The target was the bacterial Activator of Hsp90 ATPase homologue 1/2-like C-terminal domain-containing protein.

Target sequence: MATKHIIWRLHLKSPPKHVFTLLNTAEGRERFWCEKSSETDTGILFEFPNGMKYIGKVYERATDKVFKIDYFHSSVAFELEKNAIGGTDLTLTNSRVSNDEYEQMKAGWVSVLLNLKAVADFGIDLRNHDQGKTWDQGYVDN

Starting nanobody (VHH), numbered sequentially: QVQLVETGGGLVQPGGSLRLSCTASGFDFSSRIMTWYRQAPGKQRELVAVISPDADQINYTDSVRGRFTISRDNTKNMVYLQMNSLKPEDTAVYYCNVLFSSSWGQGTQVTVSS

In silico complex, binder last:
């Protein structure tokens, strides 16, 4: 079965430790990525504004450097590099993305990454948090 | 291209049951997460249920949990929704889909008359 990969880069003022904490904790993920999150015996639970729930197995947690999980039967890795001014250069790689998922996943990651930057660098939540105004209804901010 | 045909809707009394079926084609069904959505008149389409390829992750929206059961048959490229204890609030057009697809079938009407 043919698959594709998605690569995005994000330039952050926040240091890798702060960015990793946002990725690696339930409280952090709830600020930019999903409505509710928790650790379970089999992985990380994500609950999204439209009621979707998914448990993604954790493939790698390298403190302050790599956060890699199963995400909807694809693989997503966040790789964090400290830059010379103390911020973070983040690379997102989403592998094994099915062809018919690719456009939605590629666009969805842009929304998630900009939310991450808003929270990490500016302390701002860009999301509308309305169950009636969600990504699958065409809202880029939820 | 993704094609989805929903069947099995109808008129039922509150407390009744229906079984919806969805025939899927145009993609590798056995490897994909499948969903049911519903849309009541004048309302937005909402997620109802989700089932992973090997049925090891199954999720429901809170309003149907315990009453609806999603299942699939990967040998027939079919997904099902067994709906029990139906309420007037369940009245909607029901759609199946593959997760993250923007292609929709015609859906099947479920009407629960009070």
């Amino acid at each position: 079965m043919a698959t594709k990969h998605i690569i995005w880069r994000l330039h952050l003022k926040s240091p890798p430790k702060h960015v990793f904490t946002l990725l690696n904790t339930a409280e952090g993920r709830e600020r930019f990525w999903c409505e509710k999150s928790s650790e379970t015996d089999t992985g990380i639970l994500f609950e999204f504004p439209n009621g979707m729930k998914y448990i993604g197995k954790v493939y790698e947690r390298a403190t302050d450097k790599v956060f890699k999980i199963d995400y909807f039967h694809s693989s997503v890795a966040f790789e964090l590099e400290k830059n010379a001014i103390g911020g973070t250069d983040l690379t997102l790689t989403n592998s094994r993305v099915s062809n018919d998922e690719y456009e939605q996943m590629k666009a969805g990651w842009v929304s998630v990454l900009l939310n991450l930057k808003a929270v990490a660098d500016f302390g701002i939540d860009l999301r509308n948090h309305d169950q009636g105004k969600t990504w699958d209804q065409g809202y880029v901010d939820n | 291209q993704v094609q989805l045909v929903e069947t099995g809707g109808g008129l039922v009394q509150p407390g009744g049951s229906l079984r919806l079926s969805c025939t899927a084609s145009g993609f590798d069904f056995s490897s994909r997460i499948m969903t049911w959505y519903r849309q009541a008149p004048g309302k937005q389409r909402e997620l109802v249920a989700v089932i992973s390829p090997d049925a090891d992750q199954i999720n429901y929206t809170d309003s149907v949990r315990g009453r609806f059961t999603i299942s699939r048959d990967n040998t027939k490229n079919m997904v099902y929704l067994q709906m029990n204890s139906l309420k007037p609030e369940d009245t909607a057009v029901y759609y199946c889909n593959v997760l993250f697809s923007s292609s929709w079938g015609q859906g099947t009407q479920v009407t629960v008359s009070s």

All structures and effects on binding described here were computed, not measured.

The first variant, F27W/I33F in CDR1, was expected to be a much stronger binder than the starting design and became the current lead. I33 had rested against target F72 and H73, and the larger phenylalanine kept these contacts while also reaching target Y54. Position 27 made no lasting contact with either side chain. Fuller packing against the aromatic patch was therefore the likeliest explanation, although the mutations were not tested separately.

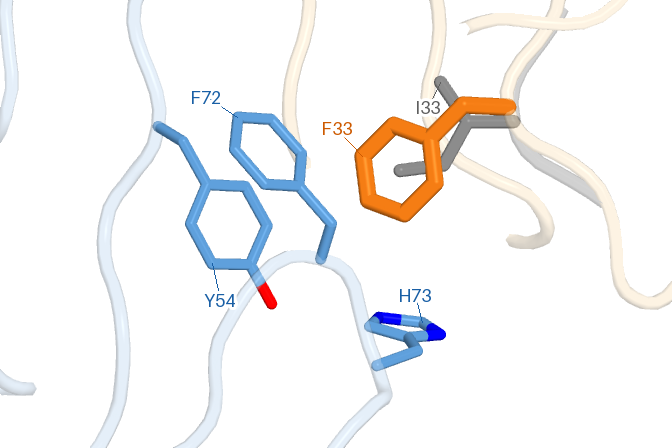
I33F is shown with the old side chain in gray, the new one in orange, and target Y54, F72 and H73 in blue. In every panel, a dashed line is a polar contact in that particular model; the discussion ignores those that don't recur across predictions.

L99N, in CDR3, gave a much weaker predicted binder. The leucine had lain against target M52 and F72, whereas asparagine touched only M52. A polar amide was probably a poor substitute for a hydrocarbon on this nonpolar surface.

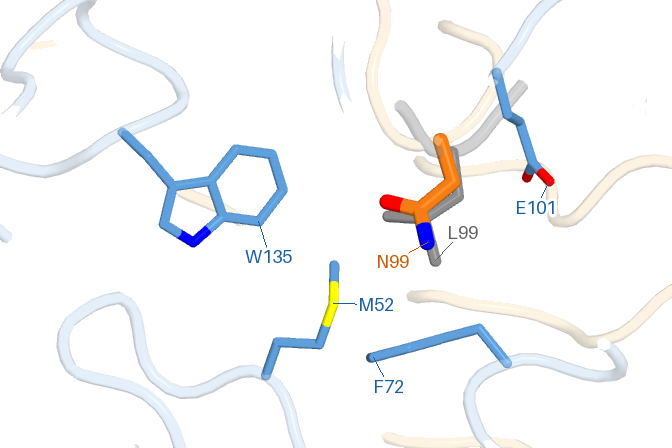
L99N is shown with target M52, F72, E101 and W135.

With R32E/V98I, binding was expected to be far weaker, and no reliable pose emerged. In the current lead, R32 of CDR1 formed a salt bridge with target D100, while V98 of CDR3 only grazed target D100 and E101. Placing a negative charge beside these acidic residues plausibly caused repulsion, though V98I may have contributed.

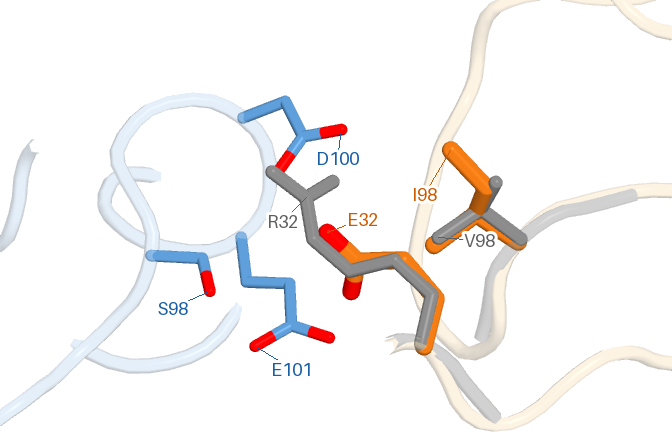
R32E/V98I is laid onto the current lead's pose beside target S98, D100 and E101.

The CDR1 pair D28S/S31D was predicted to strengthen binding and was carried forward. Contact with target M1 passed from binder position 28 to position 31. Farther away, binder F100 gained packing against target W135, and both S102 and the backbone of S101 in CDR3 formed hydrogen bonds to target Q104. The benefit may have come from this better seating of CDR3, but it could not be assigned to either mutation.

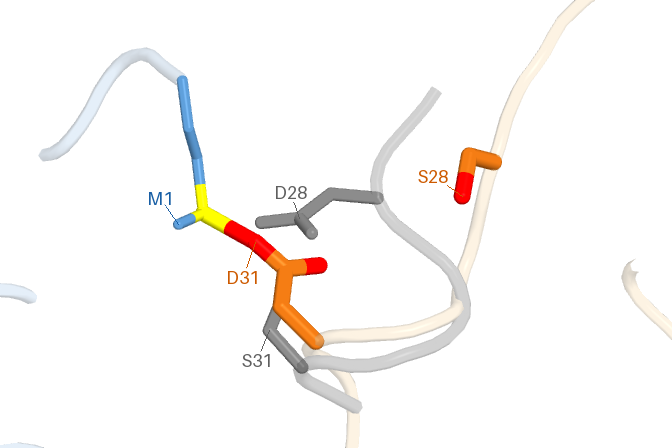
D28S/S31D is shown with target M1.

L99F/F100M was expected to be a much weaker binder than the current lead. Binder L99 had covered target M52 and F72, and the neighboring F100 had met the same residues along with E101, M105 and W135. The variant could not be placed on the target with confidence, so a disturbed fit in this largely hydrophobic patch remained an inference.

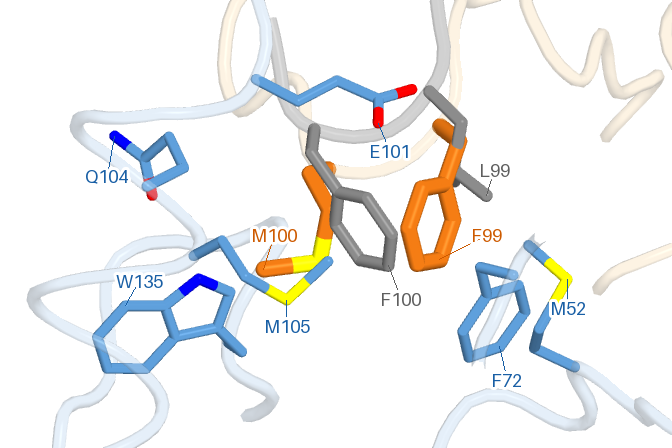
L99F/F100M is shown among target M52, F72, E101, Q104, M105 and W135.

S102T, in CDR3, weakened predicted binding. Threonine retained a hydroxyl group but only brushed target Q104, to which serine had been hydrogen bonded. The bonds from the binder's S101 backbone to target Q104 and from its framework Q44 to target Y139 also disappeared. The added methyl group may have upset the local geometry.

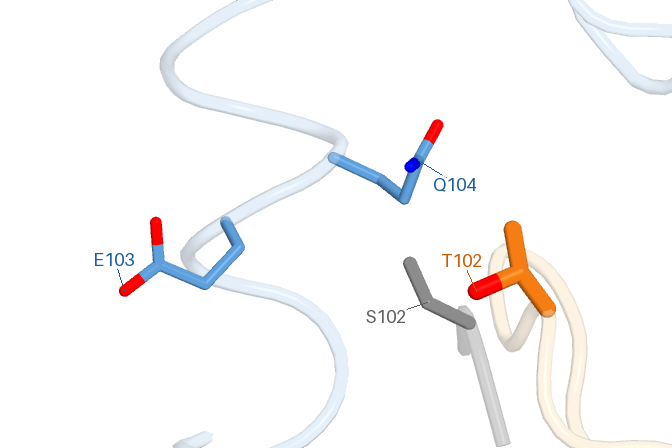
S102T is shown beside target E103 and Q104.

The variant R32S/L99F was expected to be a weaker binder. At position 32, a hydrogen bond replaced the salt bridge to target D100. Binder F99 kept target F72 but left M52 for E101, Q104 and M105, and the nanobody shifted. CDR1 gained contacts around target S98, D100 and E101, while binder Q44 lost target Q137 and Y139, and binder F100 lost target E101. The new contacts apparently did not repay the losses.

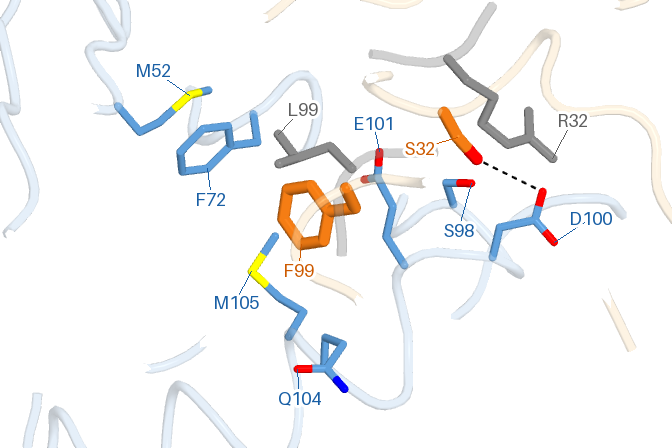
R32S/L99F is shown with target M52, F72, S98, D100, E101, Q104 and M105.

For D31Y/P53E, the prediction was much weaker binding. Y31 still lay against target M1, and E53 in CDR2 kept proline's contact with target H73 while adding a hydrogen bond to it, so the local contacts did not explain the result. Elsewhere, the hydrogen bonds to target Q104 and Y139 were lost, perhaps because removing the rigid proline altered how the nanobody sat.

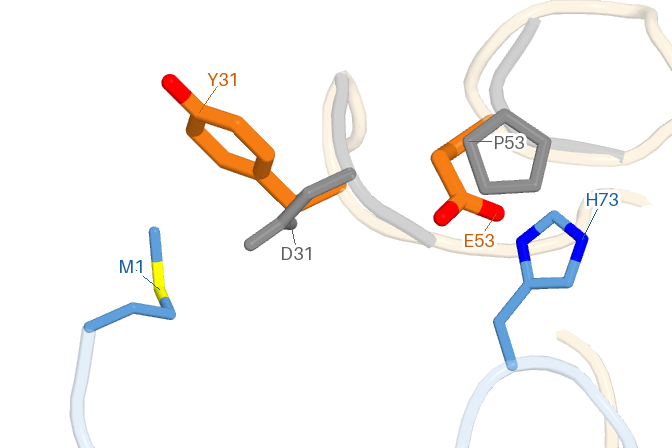
D31Y/P53E is shown with target M1 and H73.

F100M alone was expected to make a far weaker binder. Methionine touched target Q104, M105 and W135 but gave up the ring's contacts with M52, F72 and E101. The hydrogen bonds to target Q104 and Y139 were again absent. Hydrophobic character thus seemed insufficient here, and the broad, flat ring probably filled the site in a way a flexible chain could not.

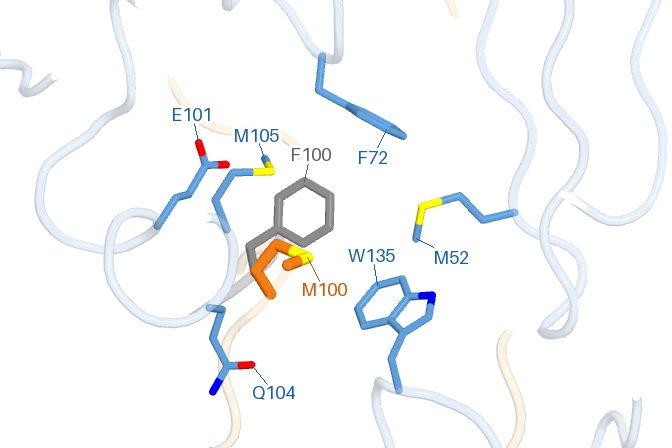
F100M is shown among target M52, F72, E101, Q104, M105 and W135.

N59S, in CDR2, yielded a stronger predicted binder, which became the current lead. Serine preserved both the packing against target K53 and the hydrogen bond to its backbone, and added contact with target M52. The smaller side chain may have fitted more closely against this strand. The hydrogen bonds from binder Q44 to target Y139 and from the binder's S101 backbone to target Q104 were lost, suggesting that neither was essential.

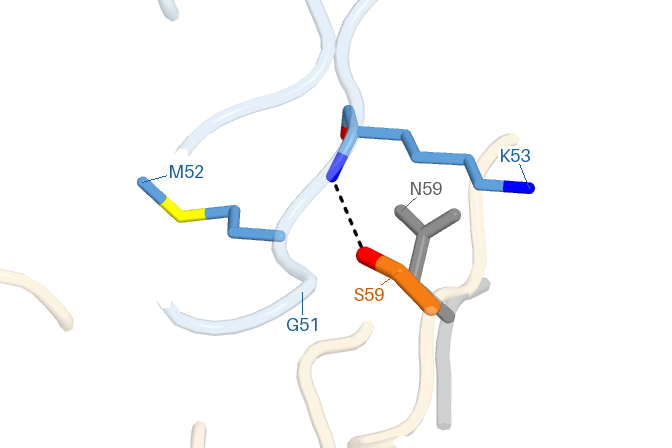
N59S is shown beside target G51, M52 and K53.

R32S/F100M was expected to bind much more weakly than the current lead. S32 offered target D100 a hydrogen bond in place of a salt bridge, and M100 retained only target Q104, withdrawing from M52, F72, E101 and M105. Binder S102 also lost its bond to target Q104, and binder Q44 its contact with target Q137. The outcome was consistent with that of F100M alone.

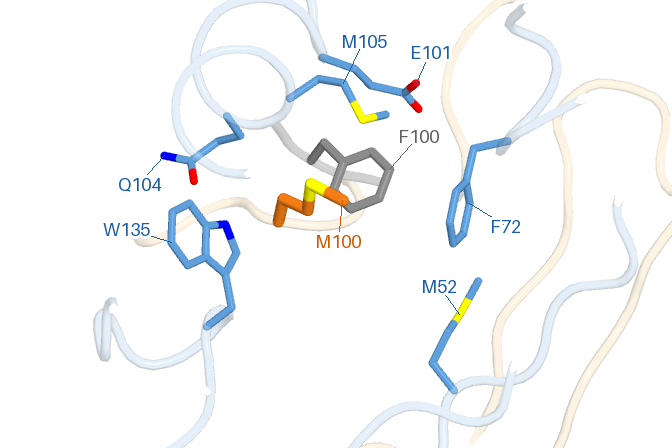
The F100M mutation is shown with target M52, F72, E101, Q104, M105 and W135.

Predicted binding was weaker with F29G/R32S. Binder F29 had made no stable contact, and glycine merely skimmed target M1. S32 formed hydrogen bonds to target S98 and D100 but could not supply a charge. Elsewhere, bonds to target H73 and E101 appeared, while the bond to Q104 and the packing against Q137 vanished. Either the missing salt bridge or a looser CDR1 could have been responsible.

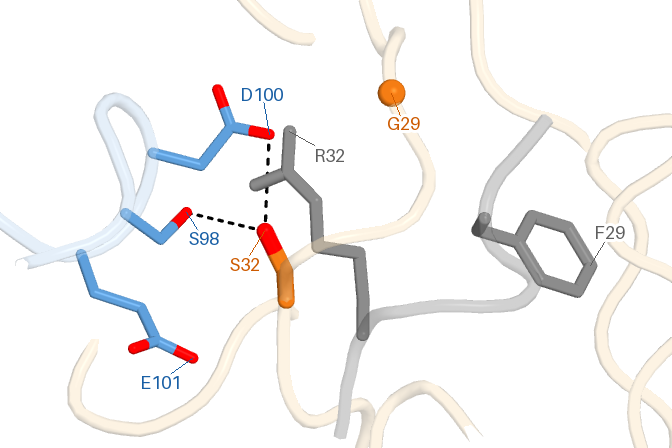
F29G/R32S is shown with target S98, D100 and E101.

F33Q/S101Q was expected to be a far weaker binder, and its position on the target was uncertain. Binder F33 had engaged target Y54, F72 and H73, whereas binder S101 had scarcely reached target D100. Loss of the aromatic packing was the more plausible cause, though the pair did not isolate it.

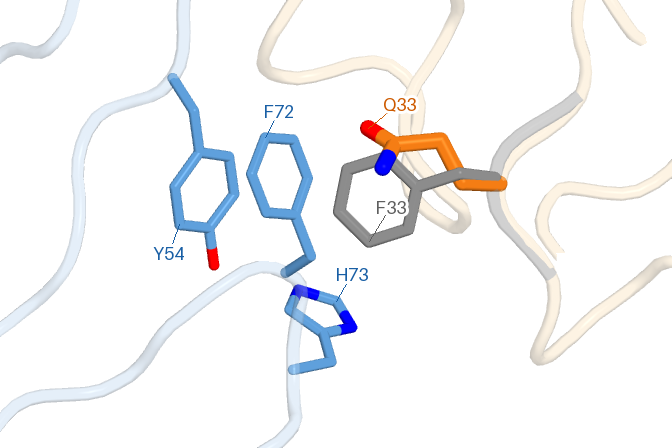
F33Q is laid onto the current lead's pose beside target Y54, F72 and H73.

The combination P53L/F100M greatly weakened predicted binding. Leucine touched target H73 as proline had, but M100 again held only target Q104, and binder S102 lost its hydrogen bond to that residue. Since F100M had been costly by itself, the variant revealed little about P53L.

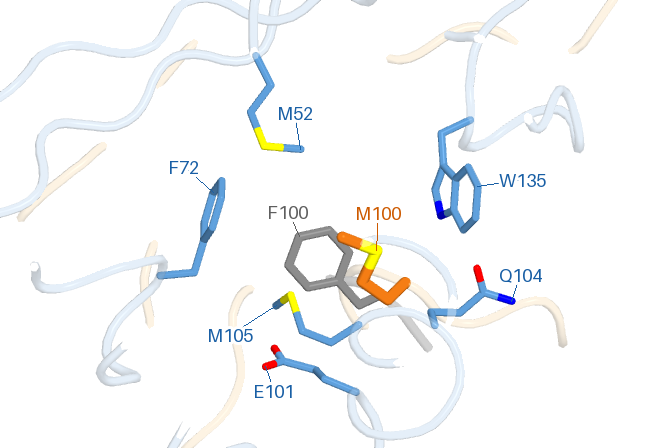
The F100M mutation is shown amid target M52, F72, E101, Q104, M105 and W135.

F33I/S59N, which restored two starting residues, was expected to be a weaker binder. I33 no longer reached target Y54, and both N59 and F100 of the binder lacked contact with target M52. This supported the value of F33 and S59 together without separating their contributions.

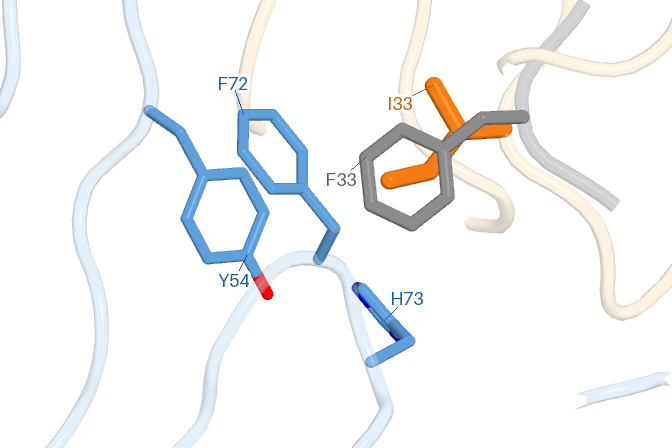
F33I is shown with target Y54, F72 and H73.

F100G/S102N produced a much weaker predicted binder with no dependable pose. Glycine removed the ring that had spanned the target surface from M52 and F72 to M105, and asparagine replaced the serine bonded to target Q104. An unfilled hydrophobic site and a more flexible CDR3 were likely causes.

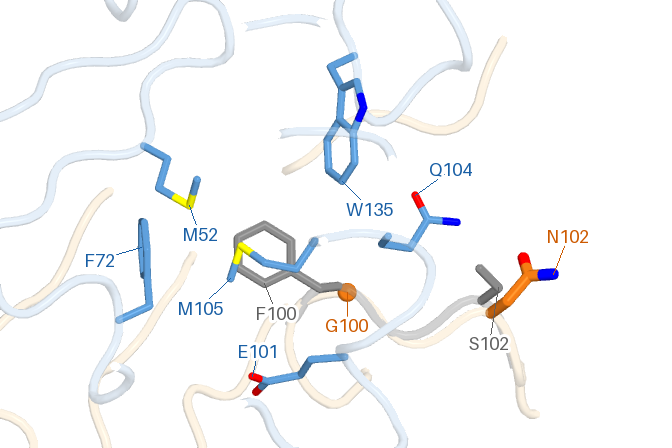
F100G/S102N is laid onto the current lead's pose among target M52, F72, E101, Q104, M105 and W135.

With R32D/F100Q, the nanobody was expected to be a far weaker binder, and no convincing complex was obtained. In the current lead's pose, D32 would have faced the like charge of target D100, and Q100 would have brought a polar amide to target F72 and M105. Either mismatch could have contributed.

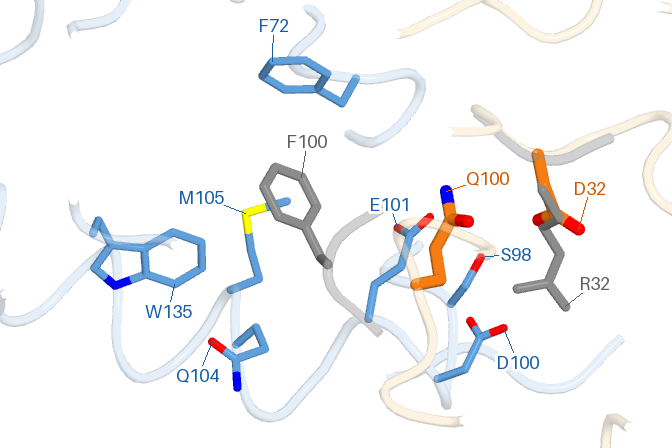
R32D/F100Q is laid onto the current lead's pose near target F72, S98, D100, E101, Q104, M105 and W135.

The best design overall carried F27W/D28S/S31D/I33F/N59S. Its interface was modelled with confidence, and it was expected to be a much stronger binder than the starting nanobody.

Final sequence: QVQLVETGGGLVQPGGSLRLSCTASGWSFSDRFMTWYRQAPGKQRELVAVISPDADQISYTDSVRGRFTISRDNTKNMVYLQMNSLKPEDTAVYYCNVLFSSSWGQGTQVTVSS

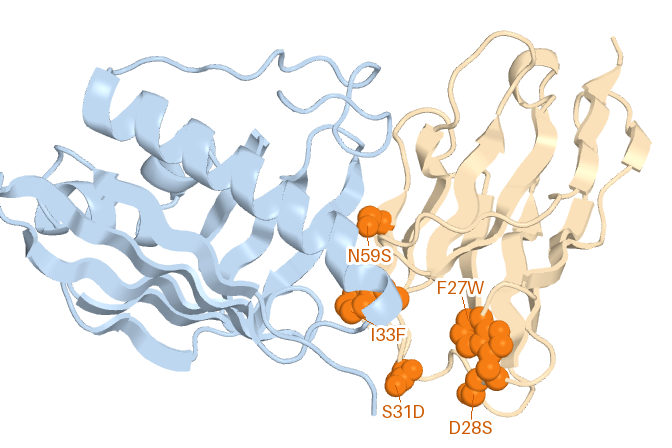
The whole final complex is shown with the target in pale blue, the binder in pale orange, and the side chains that differ from the start as orange spheres.

The predictions favored a binder that covered the target's nonpolar surface around M52, Y54, F72 and M105 with well-fitted side chains: phenylalanine at 100, leucine at 99 and, on the evidence of paired mutations, phenylalanine at 33. Around this core, they favored a positive R32 opposite target D100, a small serine at 59 against the strand bearing target M52 and K53, and serine at 102 to bond with target Q104. Binder Y37, R45, L47, V50 and Q57 also made contacts but were never varied. The changes to avoid were replacing the ring at 100, even with methionine, and introducing a polar amide at 99 or a branched threonine at 102. Variants with an acidic residue or serine at 32, phenylalanine at 99, or a replacement for P53 were also disfavored, although those mutations were only seen in combination with others.